Tuning an antibody against a colicin E3-like ribonuclease domain

The target is a Pseudomonas protein containing a colicin E3-like ribonuclease domain. Its binding site combines strands, the edge of a helix and a lysine-rich loop.

Target sequence: MALLGRTPGGVLAGAKGVLPGNQTVAEFEKSLSRMPPGERVAQIKEAANNFSAAYGFTKDGKLSKLNGRDVYKGQDGNLYALDTQHGRFEVVSSKNGKHIGEVDFNLQKTKPSDKSGGHDLRLK

Starting antibody Fv: VH: QVQLQQSGAELVKPGASVKISCKASGYTSTGSWTNWVKQRPGKGLEWIGQILPGIGVANYNGKFKGKATLTADKSSSTAYMQFSSLTSEDSAVYFCARNEQLAIWYFAYWGQGTTLTVSS VL: DIQMTQTTSSLSASLGDRVSISCRASQDISDELNWYQQKPDGTVKLLIHYASDLQSGVPSRFSGSGFGTDYSLTITNLEQEDIATYFCQQDLYGPWTFGAGTKLEIK

Modelled complex:
Amino acid sequence: MALLGRTPGGVLAGAKGVLPGNQTVAEFEKSLSRMPPGERVAQIKEAANNFSAAYGFTKDGKLSKLNGRDVYKGQDGNLYALDTQHGRFEVVSSKNGKHIGEVDFNLQKTKPSDKSGGHDLRLK
Amino acid sequence: QVQLQQSGAELVKPGASVKISCKASGYTSTGSWTNWVKQRPGKGLEWIGQILPGIGVANYNGKFKGKATLTADKSSSTAYMQFSSLTSEDSAVYFCARNEQLAIWYFAYWGQGTTLTVSS
Amino acid sequence: DIQMTQTTSSLSASLGDRVSISCRASQDISDELNWYQQKPDGTVKLLIHYASDLQSGVPSRFSGSGFGTDYSLTITNLEQEDIATYFCQQDLYGPWTFGAGTKLEIK
Repeated sequence: MALLGRTPGGVLAGAKGVLPGNQTVAEFEKSLSRMPPGERVAQIKEAANNFSAAYGFTKDGKLSKLNGRDVYKGQDGNLYALDTQHGRFEVVSSKNGKHIGEVDFNLQKTKPSDKSGGHDLRLK
Repeated sequence: QVQLQQSGAELVKPGASVKISCKASGYTSTGSWTNWVKQRPGKGLEWIGQILPGIGVANYNGKFKGKATLTADKSSSTAYMQFSSLTSEDSAVYFCARNEQLAIWYFAYWGQGTTLTVSS
Repeated sequence: DIQMTQTTSSLSASLGDRVSISCRASQDISDELNWYQQKPDGTVKLLIHYASDLQSGVPSRFSGSGFGTDYSLTITNLEQEDIATYFCQQDLYGPWTFGAGTKLEIK
């Protein structure tokens, strides 16, 4: 746990009730790779709903419909677009729709901003 | 304007424990990480870890796991760092610093620093 | 861990000069590089984020450049208040890591 290079300083479970069985983010992501796509999507969406309750995020139905994927508004005012393949969020500025980076379900940064526009969100 | 006010300097003996506080005021951004940074003379800056005060989730640099414990009191907007089993290597200035926003990772706001001296 | 290297530990310059401070990352960190100023009294503030984006309230004589592994902080028209130690820091991959700092003195 403390020896893993991706998460500094060891592993703490995310907020209670977010991931099944108090598993770590690494364990959860590994379990997703073994699931059929339908089960994977269902598990990720359930975890995202639990995440939103624990971290005070609100699903934005209008932006979700507009972008064809689940979009949450965080307490910081940023937008968090759910990745139903990997169980992560693409973080996007609500001011201009530009991608900021990617985070896992423990809110740890997993990649930098994509300046190409490929992860941007439509705001209107 | 956001300000971070840290508790005062500490002079302690080896083997003791100490708890350093960081209180946020003038705060307009919510839900961002409070980070802790160590500075020894001539050694630069080392990130210790971070805590999300509203949730209580903490992440640590592996170097400091088991040495430092991060906690927070949401109602008072105060984060804490507790050390145990202090040695002379723990003598340093310790800063708290906050992210600009939850997922914007540069440290936009810094406390004034707390000097810890561990002396036999 | 990503190592951040500032090969110059101290710099001496005159008022009005232009100076540049270098920082190198041990691997590609894109533009995820920040610069901090620590004044002699120990106070720290953020100058530049995302390699080149100037923080609000920071004088325009400060600028940053670079990407990938090589970065620089440039200060033009040096003023007395610019006496400080300057640290680079990456925030792409945990643990967040800092350069050892470059101390700027006015001669």

Heavy and light chain residues carry the prefixes H: and L:, target residues carry none, and numbering is sequential along each chain. All structures and binding outcomes here are computational estimates, and none has been measured. Each mutant is built on and compared with the baseline, the best design so far.

Problem: What does H:A103->P do in CDR-H3?

Solution: It is predicted to destabilize the complex. The alanine rests against Y80 and V91 on the target's strands, while the mutant cannot be placed reliably. Proline restricts the backbone and removes its amide hydrogen, which may distort the loop.

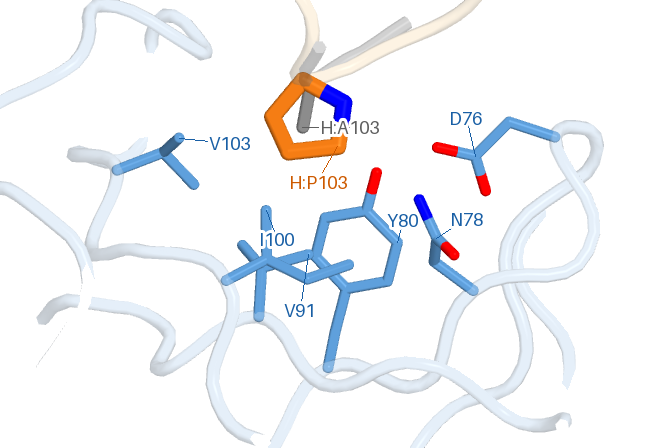
H:A103->P near Y80, V91 and V103, with the old side chain gray, the new one orange and target residues blue. Only one of the repeated predictions is pictured each time, with dashes for its possible hydrogen bonds; the text goes by what most predictions agree on, which may be fewer bonds.

Problem: How does L:G94->R fare in CDR-L3?

Solution: The calculation disfavors it. The glycine has no consistent target contact, and with arginine the binding arrangement becomes uncertain. A long, positive side chain may be awkward so near the lysine-rich loop.

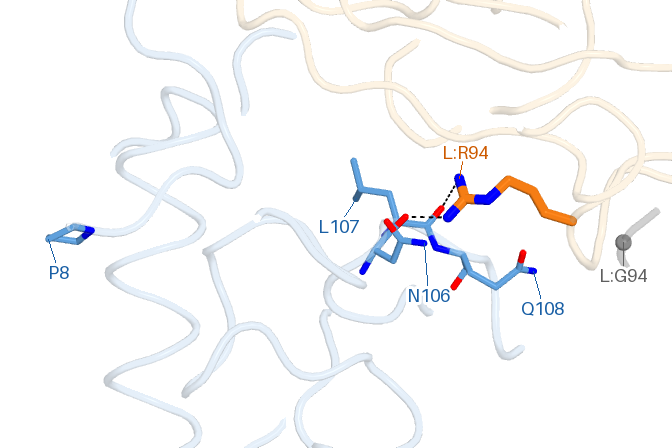
L:G94->R with N106, L107 and Q108.

Problem: What about L:D31->Q + L:E32->Q + L:G94->M?

Solution: This mutant comes out behind in the prediction, with no dependable placement. In the baseline's CDR-L1, L:D31 forms a salt bridge with K115, and L:E32 forms one with K109 while touching P112. Neutral glutamines cannot keep those charge pairs, though the bulky methionine could also be responsible.

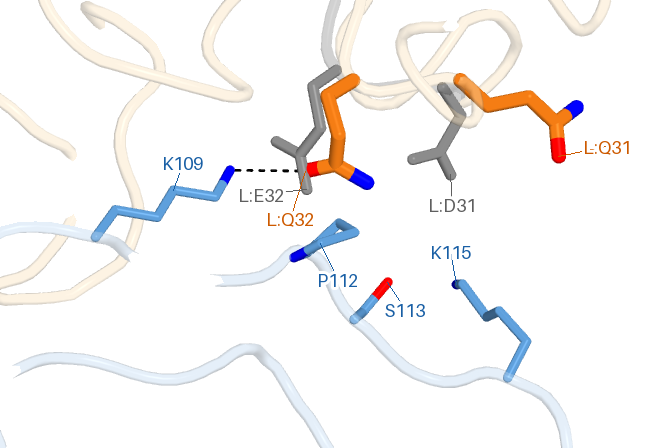
L:D31->Q and L:E32->Q with K109, P112, S113 and K115.

Problem: Does L:S30->M in CDR-L1 make a difference?

Solution: Predicted affinity is essentially unchanged. The serine grazes P112, whereas methionine lies against it, and L:Y50 and L:W96 pick up contacts with K115 and K109. These additions bring no clear benefit, so the baseline stays.

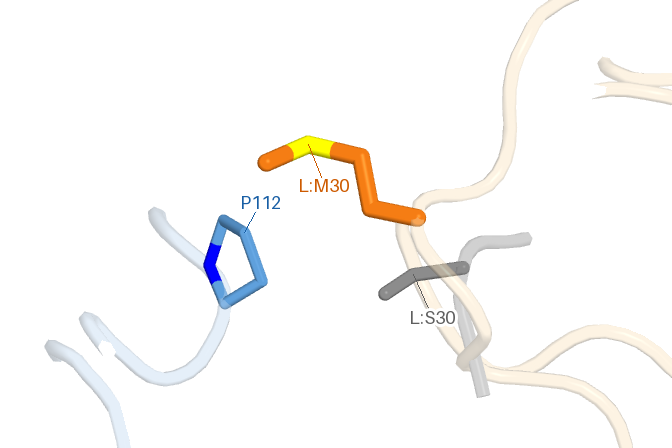
L:S30->M beside P112.

Problem: And L:S30->T at the same position?

Solution: The calculation again shows a tie. Threonine gives up the serine's faint touch on P112, suggesting that this contact matters little.

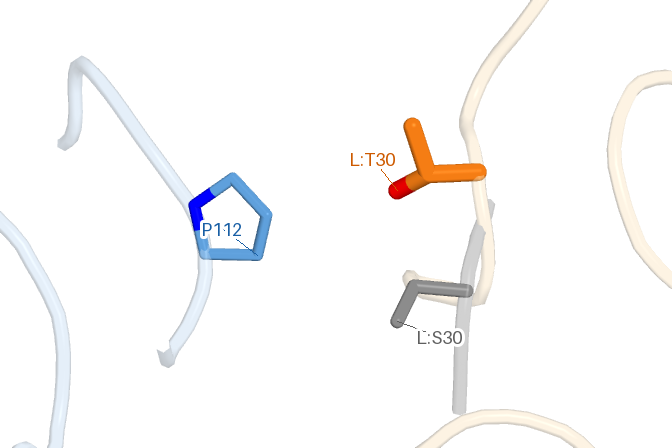
L:S30->T beside P112.

Problem: What follows from H:Q101->P in CDR-H3?

Solution: It comes out level in the prediction and is not kept. The glutamine's hydrogen bond to N78 disappears and the antibody shifts. H:L102 trades F57, D76 and L107 for G77, while H:I104 reaches V91 and H:W105 reaches I100. The gains may offset the losses.

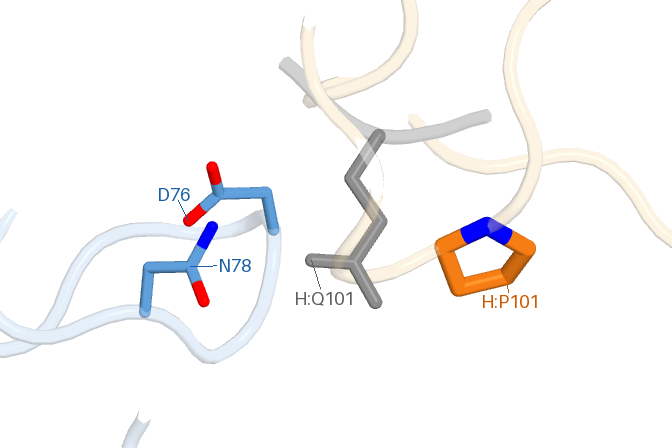
H:Q101->P with D76 and N78.

Problem: What happens with H:A103->M?

Solution: It is expected to enhance affinity and becomes the baseline. Methionine keeps the alanine's contacts with Y80 and V91 and extends to V103, plausibly covering this hydrophobic patch more fully. As the antibody repositions, H:V57 and the H:A58 backbone engage N106, and L:W96 meets K109. The H:Q101 bond to N78 is lost, as are the contacts of H:L102 with F57 and L:E32 with P112.

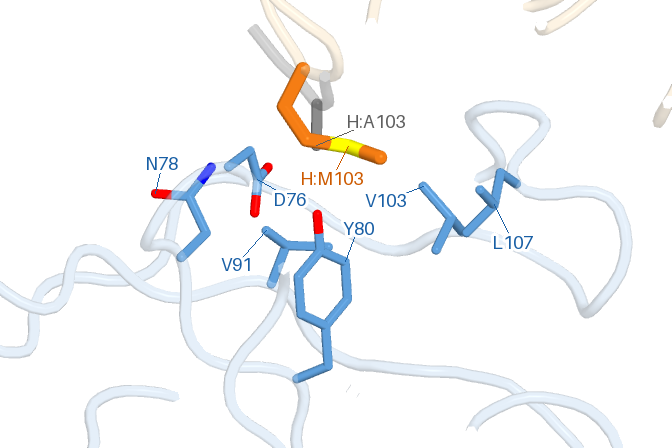
H:A103->M with Y80, V91, V103 and L107.

Problem: How does L:S30->G compare?

Solution: By the score it is about equal, so serine stays. The antibody moves, but neither residue holds a lasting target contact here. This position seems tolerant of size.

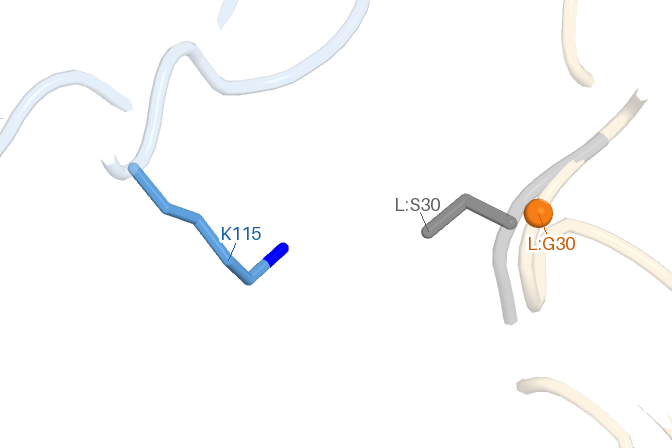
L:S30->G near K115.

Problem: What is the effect of H:V57->L + L:Y93->S + L:G94->S?

Solution: The calculation favors this mutant, and all three mutations carry forward. In CDR-H2, leucine retains the valine's contacts with Y55 and N106 and adds G14 and L107. L:S93 surrenders the tyrosine's contacts with T110, K111 and P112, while L:S94 hydrogen-bonds to Q108, which glycine only brushed. In the shifted complex H:W105 also reaches Q108, and H:A58 loses its bond to N106. Longer hydrophobic reach and a small polar partner may both help, but their contributions cannot be separated.

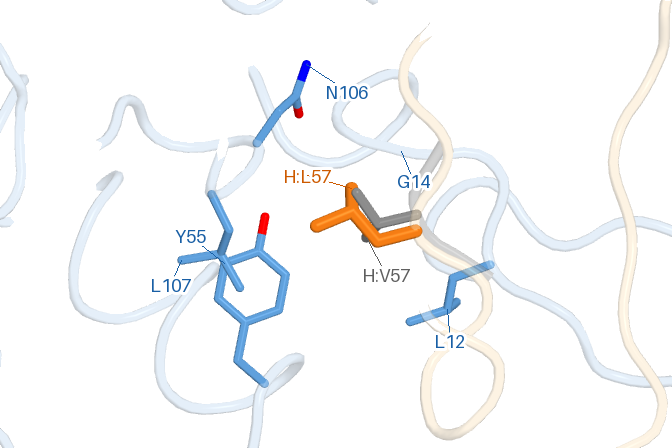
H:V57->L with G14, Y55, N106 and L107.

Problem: Where does H:I51->V + H:N59->R + H:L102->G land?

Solution: It is far inferior by the score, and its position on the target is unresolved. In the baseline, H:N59 of CDR-H2 hydrogen-bonds to the N106 backbone and lies against Q108, H:L102 touches D76, and H:I51 makes no regular contact. Arginine may crowd the target loop and glycine may loosen CDR-H3, but neither is tested alone.

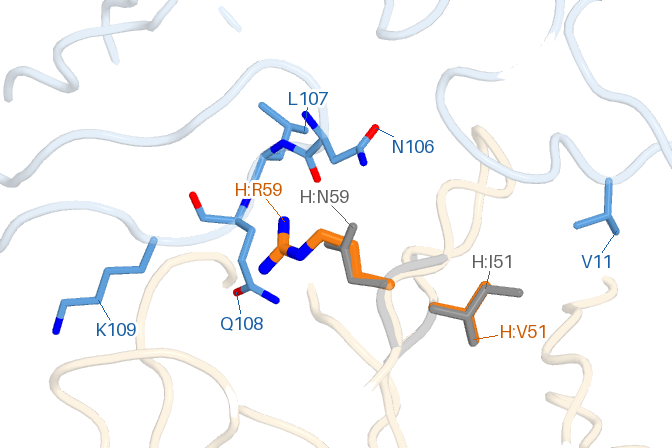
H:N59->R and H:I51->V, overlaid on the baseline's binding position, with N106, L107 and Q108.

Problem: What does H:G56->P do in CDR-H2?

Solution: Expected affinity hardly moves, and glycine is retained. Its glancing contacts with V11 through G14 give way to an equally faint one with L4, so this position appears peripheral.

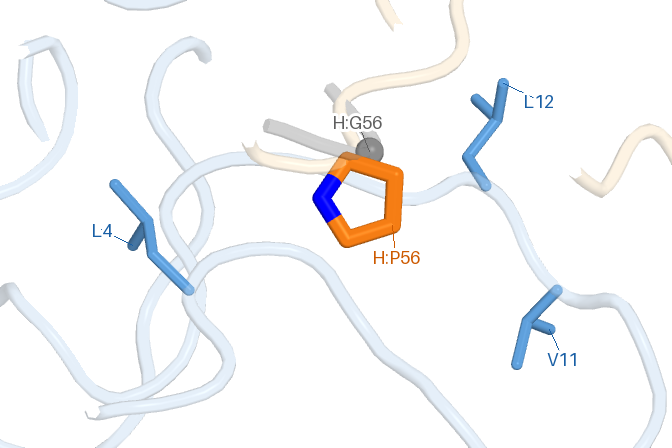
H:G56->P with L4, V11 and L12.

Problem: How does H:A58->N + H:W105->Y + L:D91->N fare?

Solution: It is predicted to destabilize the complex severely. At H:105, the smaller tyrosine keeps K109 but loses V103 and Q108. L:N91 in CDR-L3 preserves the backbone hydrogen bond to K109, yet removes a negative charge beside that lysine. H:N58 gains a backbone bond to N106, where alanine only skimmed G14. Reduced aromatic coverage and lost charge are both plausible causes.

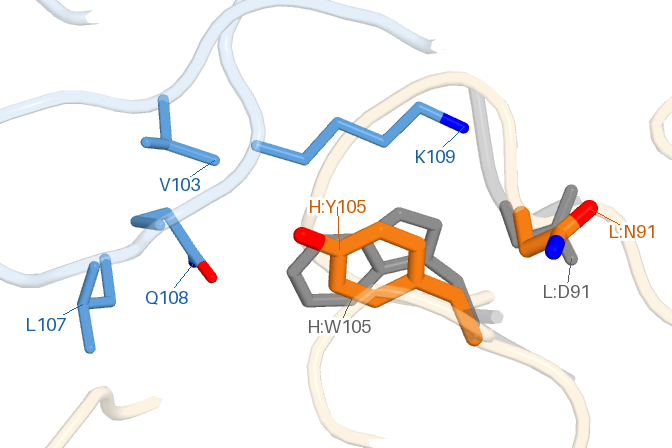
H:W105->Y and L:D91->N with V103, Q108 and K109.

Problem: What comes of L:L92->A in CDR-L3?

Solution: It comes out ahead in the prediction and becomes the baseline. Alanine touches P112 just as leucine does, but the antibody resettles: L:S30 meets P112, L:D31 regains its salt bridge with K115, and H:W105 reaches I100. H:L57 loses G14, H:W105 loses Q108, and the L:S94 bond to Q108 breaks. The smaller side chain may let CDR-L1 approach the target loop more closely.

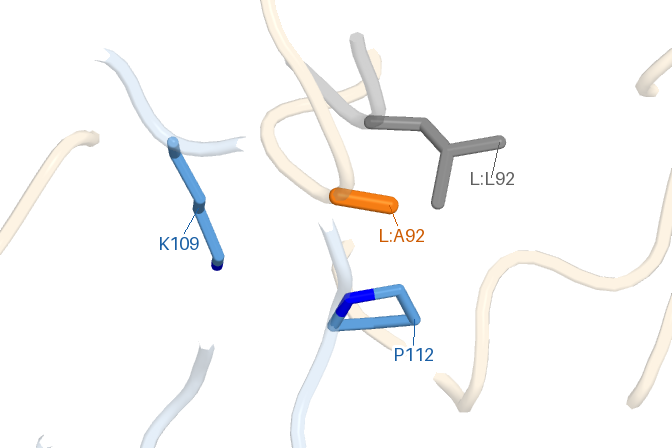
L:L92->A with K109 and P112.

Problem: What about H:G31->F in CDR-H1?

Solution: It is expected to reduce affinity and is dropped. Phenylalanine touches Q75 where glycine had no stable partner, L:Y50 leans on K115, and L:S94 bonds to Q108 again. These added contacts do not explain the setback.

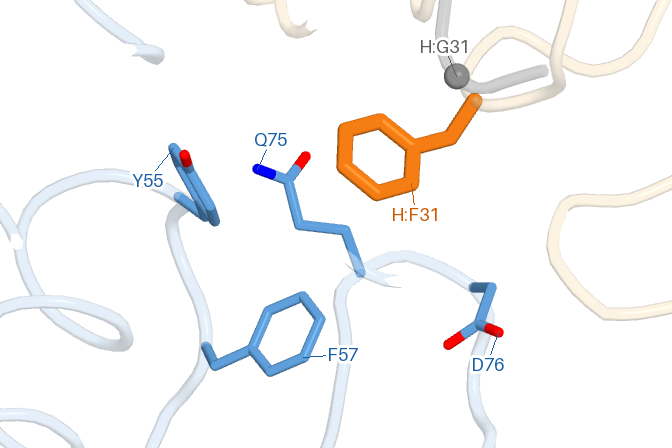
H:G31->F with Y55, F57, Q75 and D76.

The best design overall carries H:V57->L + H:A103->M + L:L92->A + L:Y93->S + L:G94->S. It is far superior to the start by the score, and its interface is modelled with confidence.

Final sequence: VH: QVQLQQSGAELVKPGASVKISCKASGYTSTGSWTNWVKQRPGKGLEWIGQILPGIGLANYNGKFKGKATLTADKSSSTAYMQFSSLTSEDSAVYFCARNEQLMIWYFAYWGQGTTLTVSS VL: DIQMTQTTSSLSASLGDRVSISCRASQDISDELNWYQQKPDGTVKLLIHYASDLQSGVPSRFSGSGFGTDYSLTITNLEQEDIATYFCQQDASSPWTFGAGTKLEIK

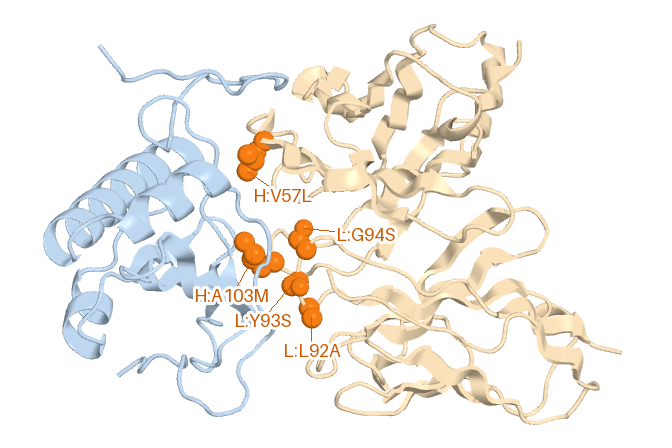
The final complex, with the target pale blue, the antibody pale orange and side chains that differ from the start as orange spheres.

Against this target, the predictions favor hydrophobic coverage from the heavy chain. Methionine at H:103 spans Y80, V91, V103 and L107, and tryptophan at H:105 lies against I100 and K109. H:W33, H:L57 and H:L102 surround L107, H:I55 meets Y55, and H:N59 adds hydrogen bonds to N106.

Along the lysine-rich loop, the favored light chain is acidic and compact. L:D31 pairs with K115, L:E32 pairs with K109, and the L:D91 backbone also holds K109. Alanine at L:92 suits P112, with serines at L:93 and L:94 beside T110 and K109. L:30, H:56 and H:101 accept the substitutions tried without clear gain.

The calculations argue against proline at H:103, arginine at L:94 and phenylalanine at H:31. They also suggest caution in neutralizing the light chain's acids or replacing H:N59, H:L102 or H:W105, although that evidence comes only from combined mutations.